The surface that this nanobody covers on the DinB-like domain-containing protein from Algoriphagus is mostly helical. It is a face rich in acidic side chains, which meets CDR1, CDR2 and part of the framework, and it is bordered by loops within reach of CDR3. All structures and binding changes described here are computed predictions rather than measurements.

Target sequence: MEEANRIKSLFAKQFDGKPWLGVNFTEKLQEVTPEMAAYKITPDTNSIWEILNHIIGWREVVLQGFPQNGYITPSHNYLHPVENTSYLEWEHTLVRLKDSQQDWTEFFETLDESIFDQPFGDKPYTYYELMLGILHHDIYHLGQISLLIKLIPKRLK

Starting nanobody: EVQLVESGGGVVQPGGSLRLSCAASGFTFSRSYMYWYRQAAGIERELIASITYRLRILYVDSVKGRFTISRDNSENTMYLQMNSLRAEDTGLYYCARLKSPGPGPYAVGLYWGQGTLVTVSS

In silico complex, binder last:
Amino acid sequence: MEEANRIKSLFAKQFDGKPWLGVNFTEKLQEVTPEMAAYKITPDTNSIWEILNHIIGWREVVLQGFPQNGYITPSHNYLHPVENTSYLEWEHTLVRLKDSQQDWTEFFETLDESIFDQPFGDKPYTYYELMLGILHHDIYHLGQISLLIKLIPKRLK
Amino acid sequence: EVQLVESGGGVVQPGGSLRLSCAASGFTFSRSYMYWYRQAAGIERELIASITYRLRILYVDSVKGRFTISRDNSENTMYLQMNSLRAEDTGLYYCARLKSPGPGPYAVGLYWGQGTLVTVSS
């Protein structure tokens, strides 16, 4: 429980607290409107919205896989067609992220640390490495989001 | 296979009430994000209400206080209680479900129902 609490604390700080890096997820996302989120710098780049859906999806899939090899839903490496860029749809994406955060927090509160050193299925890493990997994944993509905010034309801000 | 079947639409006078249902099958409903959209004639579908599996709820301003979204995970059904209906609420109402993303870079799409028609006539 001691190490799980440390990981939980780092995960919480990065989300909406005061992380060592100084920028948390919630604060950065407050800078983003639906129009900014849907904007693609080039046709081949991911938008902020696509990156956030990717973050949420990984948080969900990894957590579902911890009790056993999870079933991977067959839908799809495809970019989401954005049919509507309303504030409501963007706000809903943000509440999805919040749900995933609560799921992970509850997981850390109840996990048995004996799992930490166990291999994750047939993968070349442990459960511990995968859990830290989700934190690293969040930070990696927060960096991408922060850069995209700076690159998005001023007319959309 | 994912199926979403809306029901409960009909003709109602202004000020009236309707309760829409969305019967879901082919996926784990209790872990899904669920949505109500509506489409007036000649207009794009708009999201009007959403509910997460942790019961976080959002409404568009035009329906706040009049509409209530809910879900019953034991019956795999989502509901929309519509009170104080107005002529501008007339349209085709769709339930929708967020497709689950897999590993790697992803787009997220929606599965749609067929819609149920709501007509508010004075």

Residues are numbered sequentially along each chain, not by an antibody convention. Each mutant is made from the best design so far and compared with it.

The first mutation, Y33E, replaces a CDR1 tyrosine that hydrogen-bonds to the target's Glu60 and rests against its Arg96. The result is predicted to be a looser binder than the starting design. Glu33 bonds to target His92 instead, the pose shifts, and the binder's Arg31 loses its salt bridge to target Asp103. A carboxylate probably substitutes poorly for a broad ring on this acidic face.

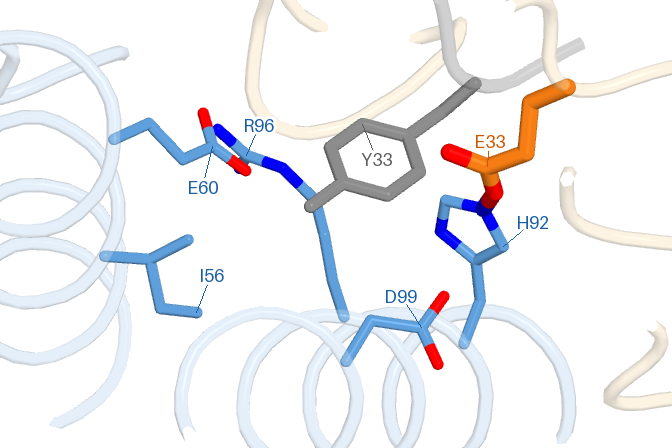
Y33E, with the old side chain in gray, the new one in orange, and target residues including Glu60, His92 and Arg96 in blue. Throughout, dashed lines are the polar contacts of just the one model drawn; the text goes by what most predictions agree on, which may be fewer bonds.

In CDR2, Ser50 lies against the target's His92 and hydrogen-bonds to it. With S50K, the nanobody is expected to bind far less tightly. No reliable placement emerges for this mutant, so its contacts are unknown, but a long, charged lysine may simply not fit where serine sits.

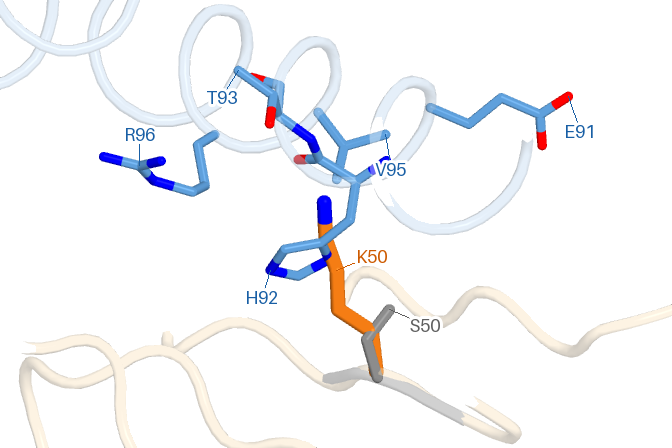
S50K laid onto the earlier pose, near target His92, Val95 and Arg96.

Leu58, also in CDR2, nestles among the target's Leu88, Glu91, His92 and Val95. Where L58S is made, predicted affinity falls steeply. The complex again cannot be modelled with confidence; serine is presumably too small and polar to cover the nonpolar surface that leucine buries.

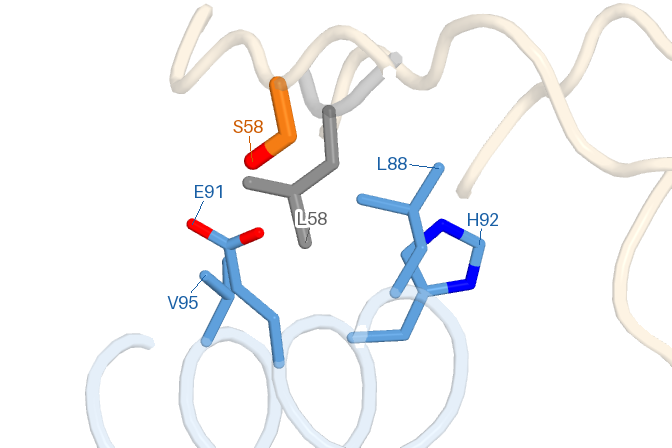
L58S beside target Leu88, Glu91, His92 and Val95.

Y106D alters a CDR3 tyrosine that leans on the target's His76. This mutant is modelled as a tighter binder than the best design so far, and the mutation is carried forward. Asp106 only grazes His76, but the pose shifts and the binder's Val108 settles against that histidine. The gain may owe more to this rearrangement than to any direct contact by the aspartate.

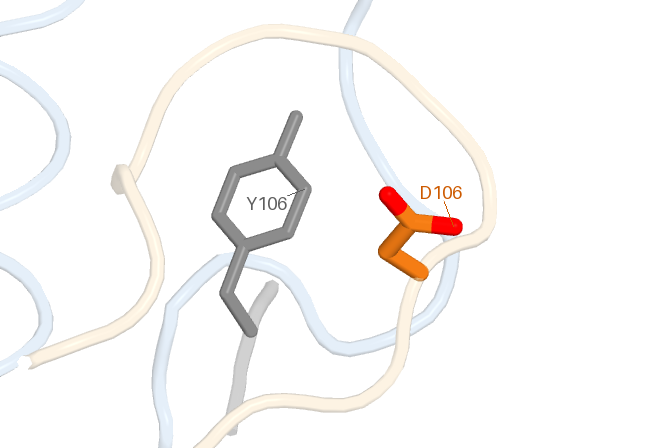
Y106D with the old binder laid onto the new pose, and no target residue near enough to draw.

Thr52 of CDR2 touches the target's Asp99 and forms a hydrogen bond with it. With T52S, binding is expected to tighten, and this mutation is also kept. Serine retains the bond, while the binder's Tyr33 trades target Glu60 for a bond and close contact with Asp99. Framework contacts with target Glu89 are lost. Removing the methyl group plausibly lets Ser52 and Tyr33 share one carboxylate.

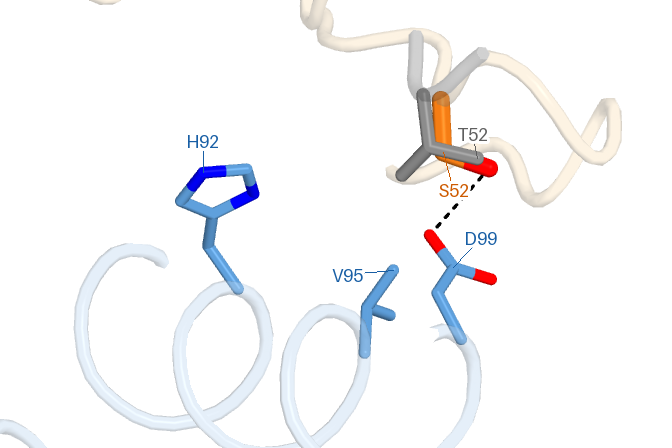
T52S with target His92, Val95 and Asp99.

Gly102 in CDR3 only brushes the target's Pro74, His76 and Tyr78. When G102S is made, computed affinity is roughly preserved, and glycine stays. The serine finds no lasting partner, and the neighbouring Pro103 loses touch with target Ile72, suggesting that this part of CDR3 contributes little.

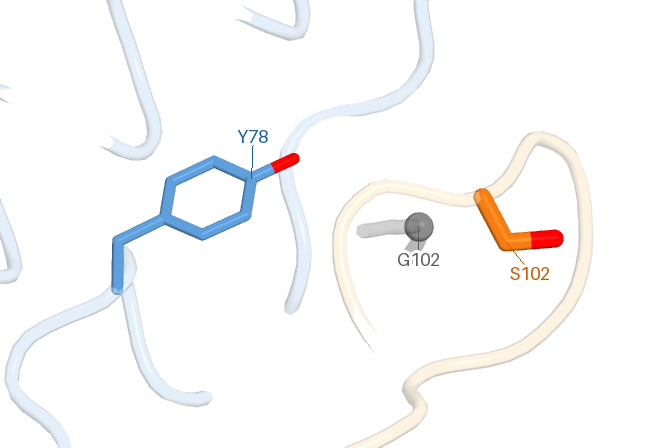
G102S near target Tyr78.

Y53K removes a CDR2 ring that lies over the target's Asp99 and Asp103 and hydrogen-bonds to the latter. The prediction is a looser binder than the best design so far. Lys53 forms a salt bridge with Asp103, but the binder's Arg31 loses its own. One ion pair thus appears merely to replace another, at the cost of the ring's packing.

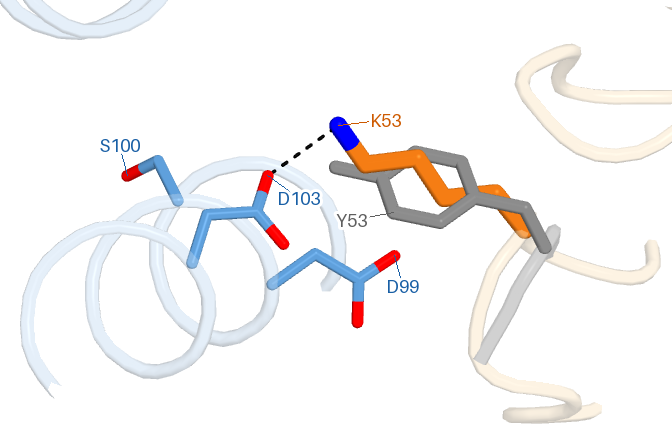
Y53K facing target Asp99, Ser100 and Asp103.

The binder's Leu98, at the base of CDR3, rests on the target's Arg96. With L98D, the nanobody is expected to bind about as tightly, so leucine is retained. The aspartate makes a salt bridge with Arg96, while CDR3 prolines lose contact with target Glu60 and Ile72. These effects may cancel, particularly since charged groups must shed water to pair.

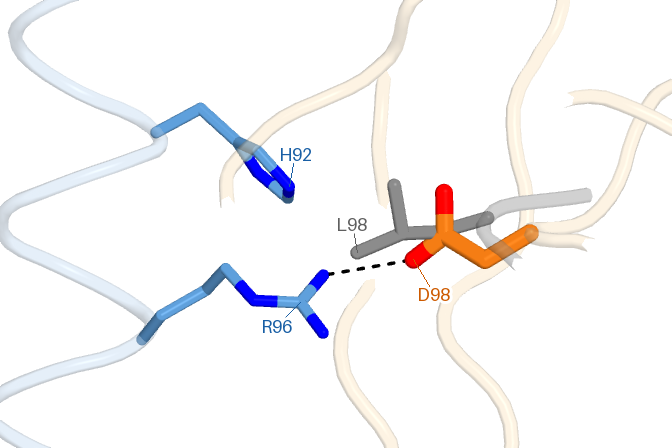
L98D with target His92 and Arg96.

The binder's Tyr33 now lies against the target's His92, Arg96 and Asp99, with a hydrogen bond to Asp99. Where Y33Q is made, modelled affinity drops sharply. Glutamine bonds to both His92 and Asp99, yet keeps close packing only with Arg96. As with Y33E, hydrogen bonding seems unable to make up for the missing aromatic surface.

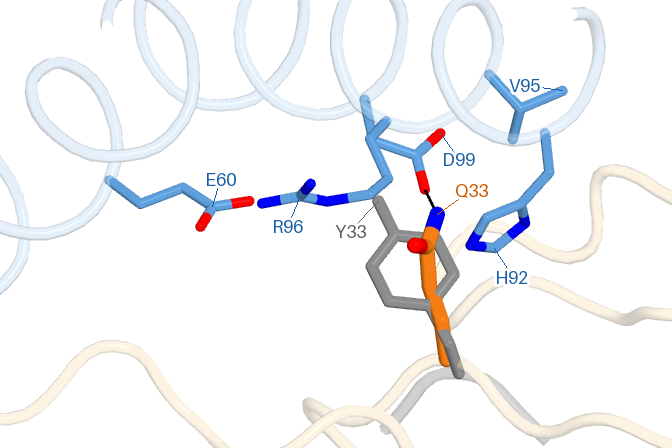
Y33Q among target Glu60, His92, Arg96 and Asp99.

R54H changes a CDR2 arginine that contacts the target's Asp99 and Gln102 and forms salt bridges with its Asp103 and Glu106. The mutant is predicted to be about as tight a binder as the best design so far, and is not adopted. Histidine keeps the packing and hydrogen-bonds to Gln102 and Asp103, although some CDR3 contacts lapse. Neutral polar bonds can apparently stand in for these salt bridges.

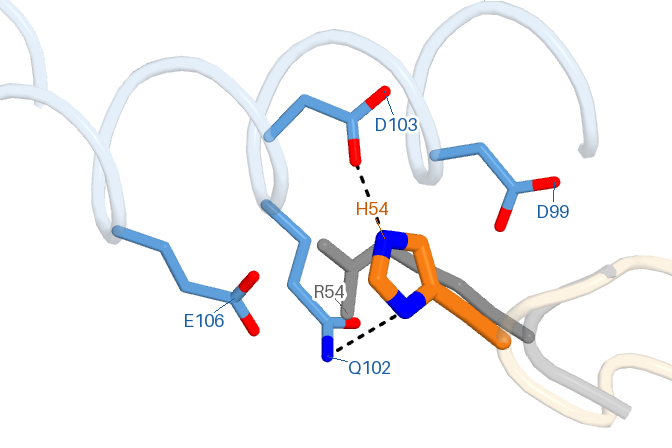
R54H beside target Asp99, Gln102, Asp103 and Glu106.

Tyr35 of CDR1 meets the target's His92 through both packing and a hydrogen bond. With Y35F, binding is expected to be much the same, and tyrosine remains. Phenylalanine still presses on His92, and the framework's Tyr37 regains its bond to target Glu89. The ring probably matters more here than the hydroxyl.

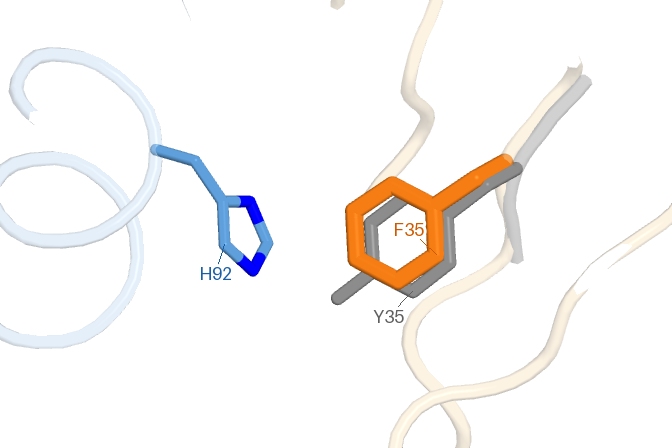
Y35F next to target His92.

P103D and L110K are made together in CDR3, where Pro103 sits against the target's Ile72 and Pro74 and Leu110 has no persistent contact. Predicted affinity climbs, and both are carried forward. Neither new side chain steadily engages the target. Elsewhere, the binder's Tyr37 and Leu47 recover their contacts with target Glu89, and its Pro101 moves from target Glu60 to Val61. The benefit may be indirect, and cannot be assigned to either mutation alone.

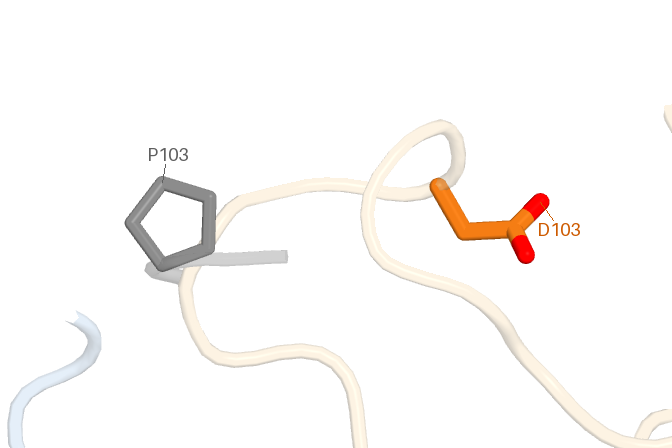
P103D with the old binder laid onto the new pose, and no target residue close enough to show.

Y59G strips the side chain from a CDR2 tyrosine that scarcely reaches the target's Leu88. The mutant is computed to bind about as well as the best design so far, which stays unchanged. Glycine makes the same marginal contact, so this ring seems to add little to the interface.

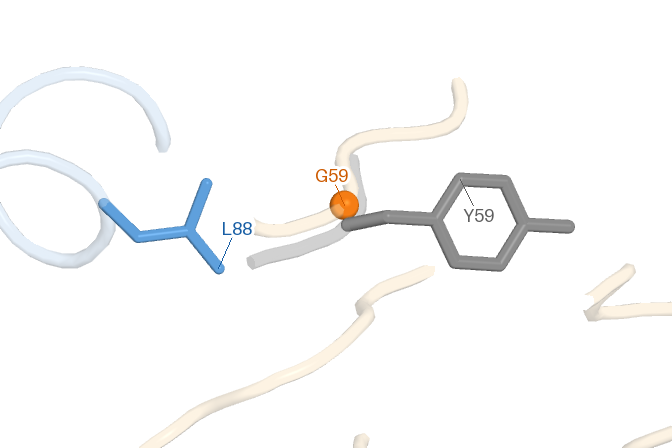
Y59G near target Leu88.

Val108 in CDR3 lies against the target's His76 and His80. With V108T, the nanobody is expected to hold on about as tightly, and valine is kept. Threonine, similar in shape, exchanges that packing for a hydrogen bond to His80, apparently an even trade.

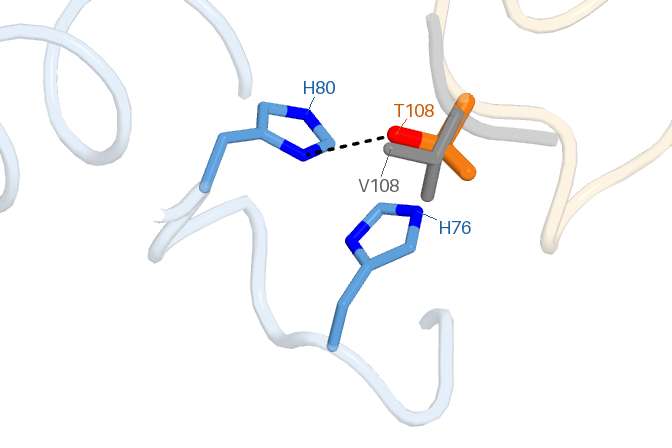
V108T with target His76 and His80.

Y33R and Y53N together replace the binder's tyrosines that cover the target's His92, Arg96, Asp99 and Asp103 and bond to both aspartates. Predicted affinity falls a long way, and no trustworthy pose is obtained. The two effects cannot be separated, although the result agrees with the earlier losses on removing either ring.

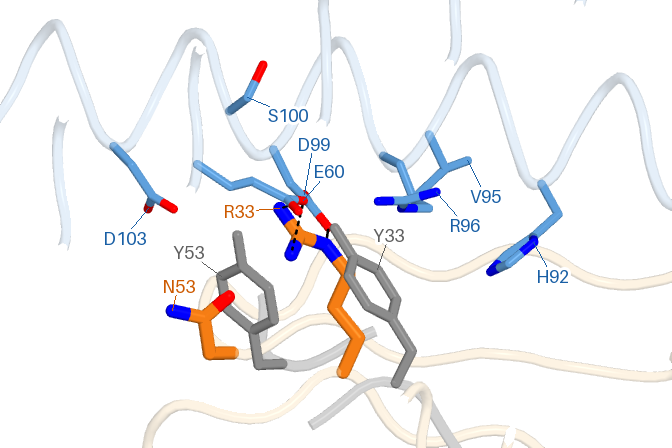
Y33R and Y53N with target residues including His92, Arg96, Asp99 and Asp103.

The best design overall carries T52S, P103D, Y106D and L110K, and is predicted to bind far more tightly than the starting nanobody. Its interface is modelled with confidence, and in it the binder's Asp106 hydrogen-bonds to the side chain and backbone of target Ser75.

Final nanobody: EVQLVESGGGVVQPGGSLRLSCAASGFTFSRSYMYWYRQAAGIERELIASISYRLRILYVDSVKGRFTISRDNSENTMYLQMNSLRAEDTGLYYCARLKSPGDGPDAVGKYWGQGTLVTVSS

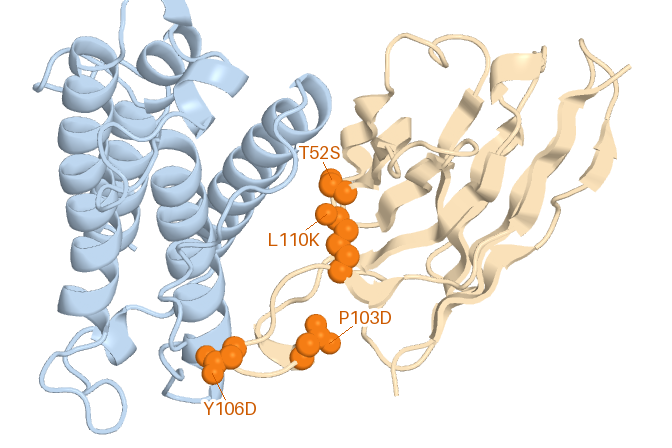
The whole final complex, with the target in pale blue, the binder in pale orange, and side chains that differ from the start as orange spheres.

The predictions favor a binder that fits closely along the target helix from Leu88 to Glu106. On the binder, this means tyrosines at 33 and 53, which combine broad packing with bonds to target Asp99 and Asp103, and a nonpolar side chain such as leucine at 58 against target Leu88 and Val95. Small serines suit positions 50 and 52, while either tyrosine or phenylalanine serves at 35. In CDR3, aspartate is preferred to tyrosine at 106, and Asp103 with Lys110 is favored as a pair. Binder positions 54, 59, 98, 102 and 108 tolerate the substitutions tried, without predicted gain. The changes to avoid are a long, charged residue at 50, a small polar one at 58, and loss of the ring at 33 or 53, even for a positive charge that looks complementary to this acidic surface.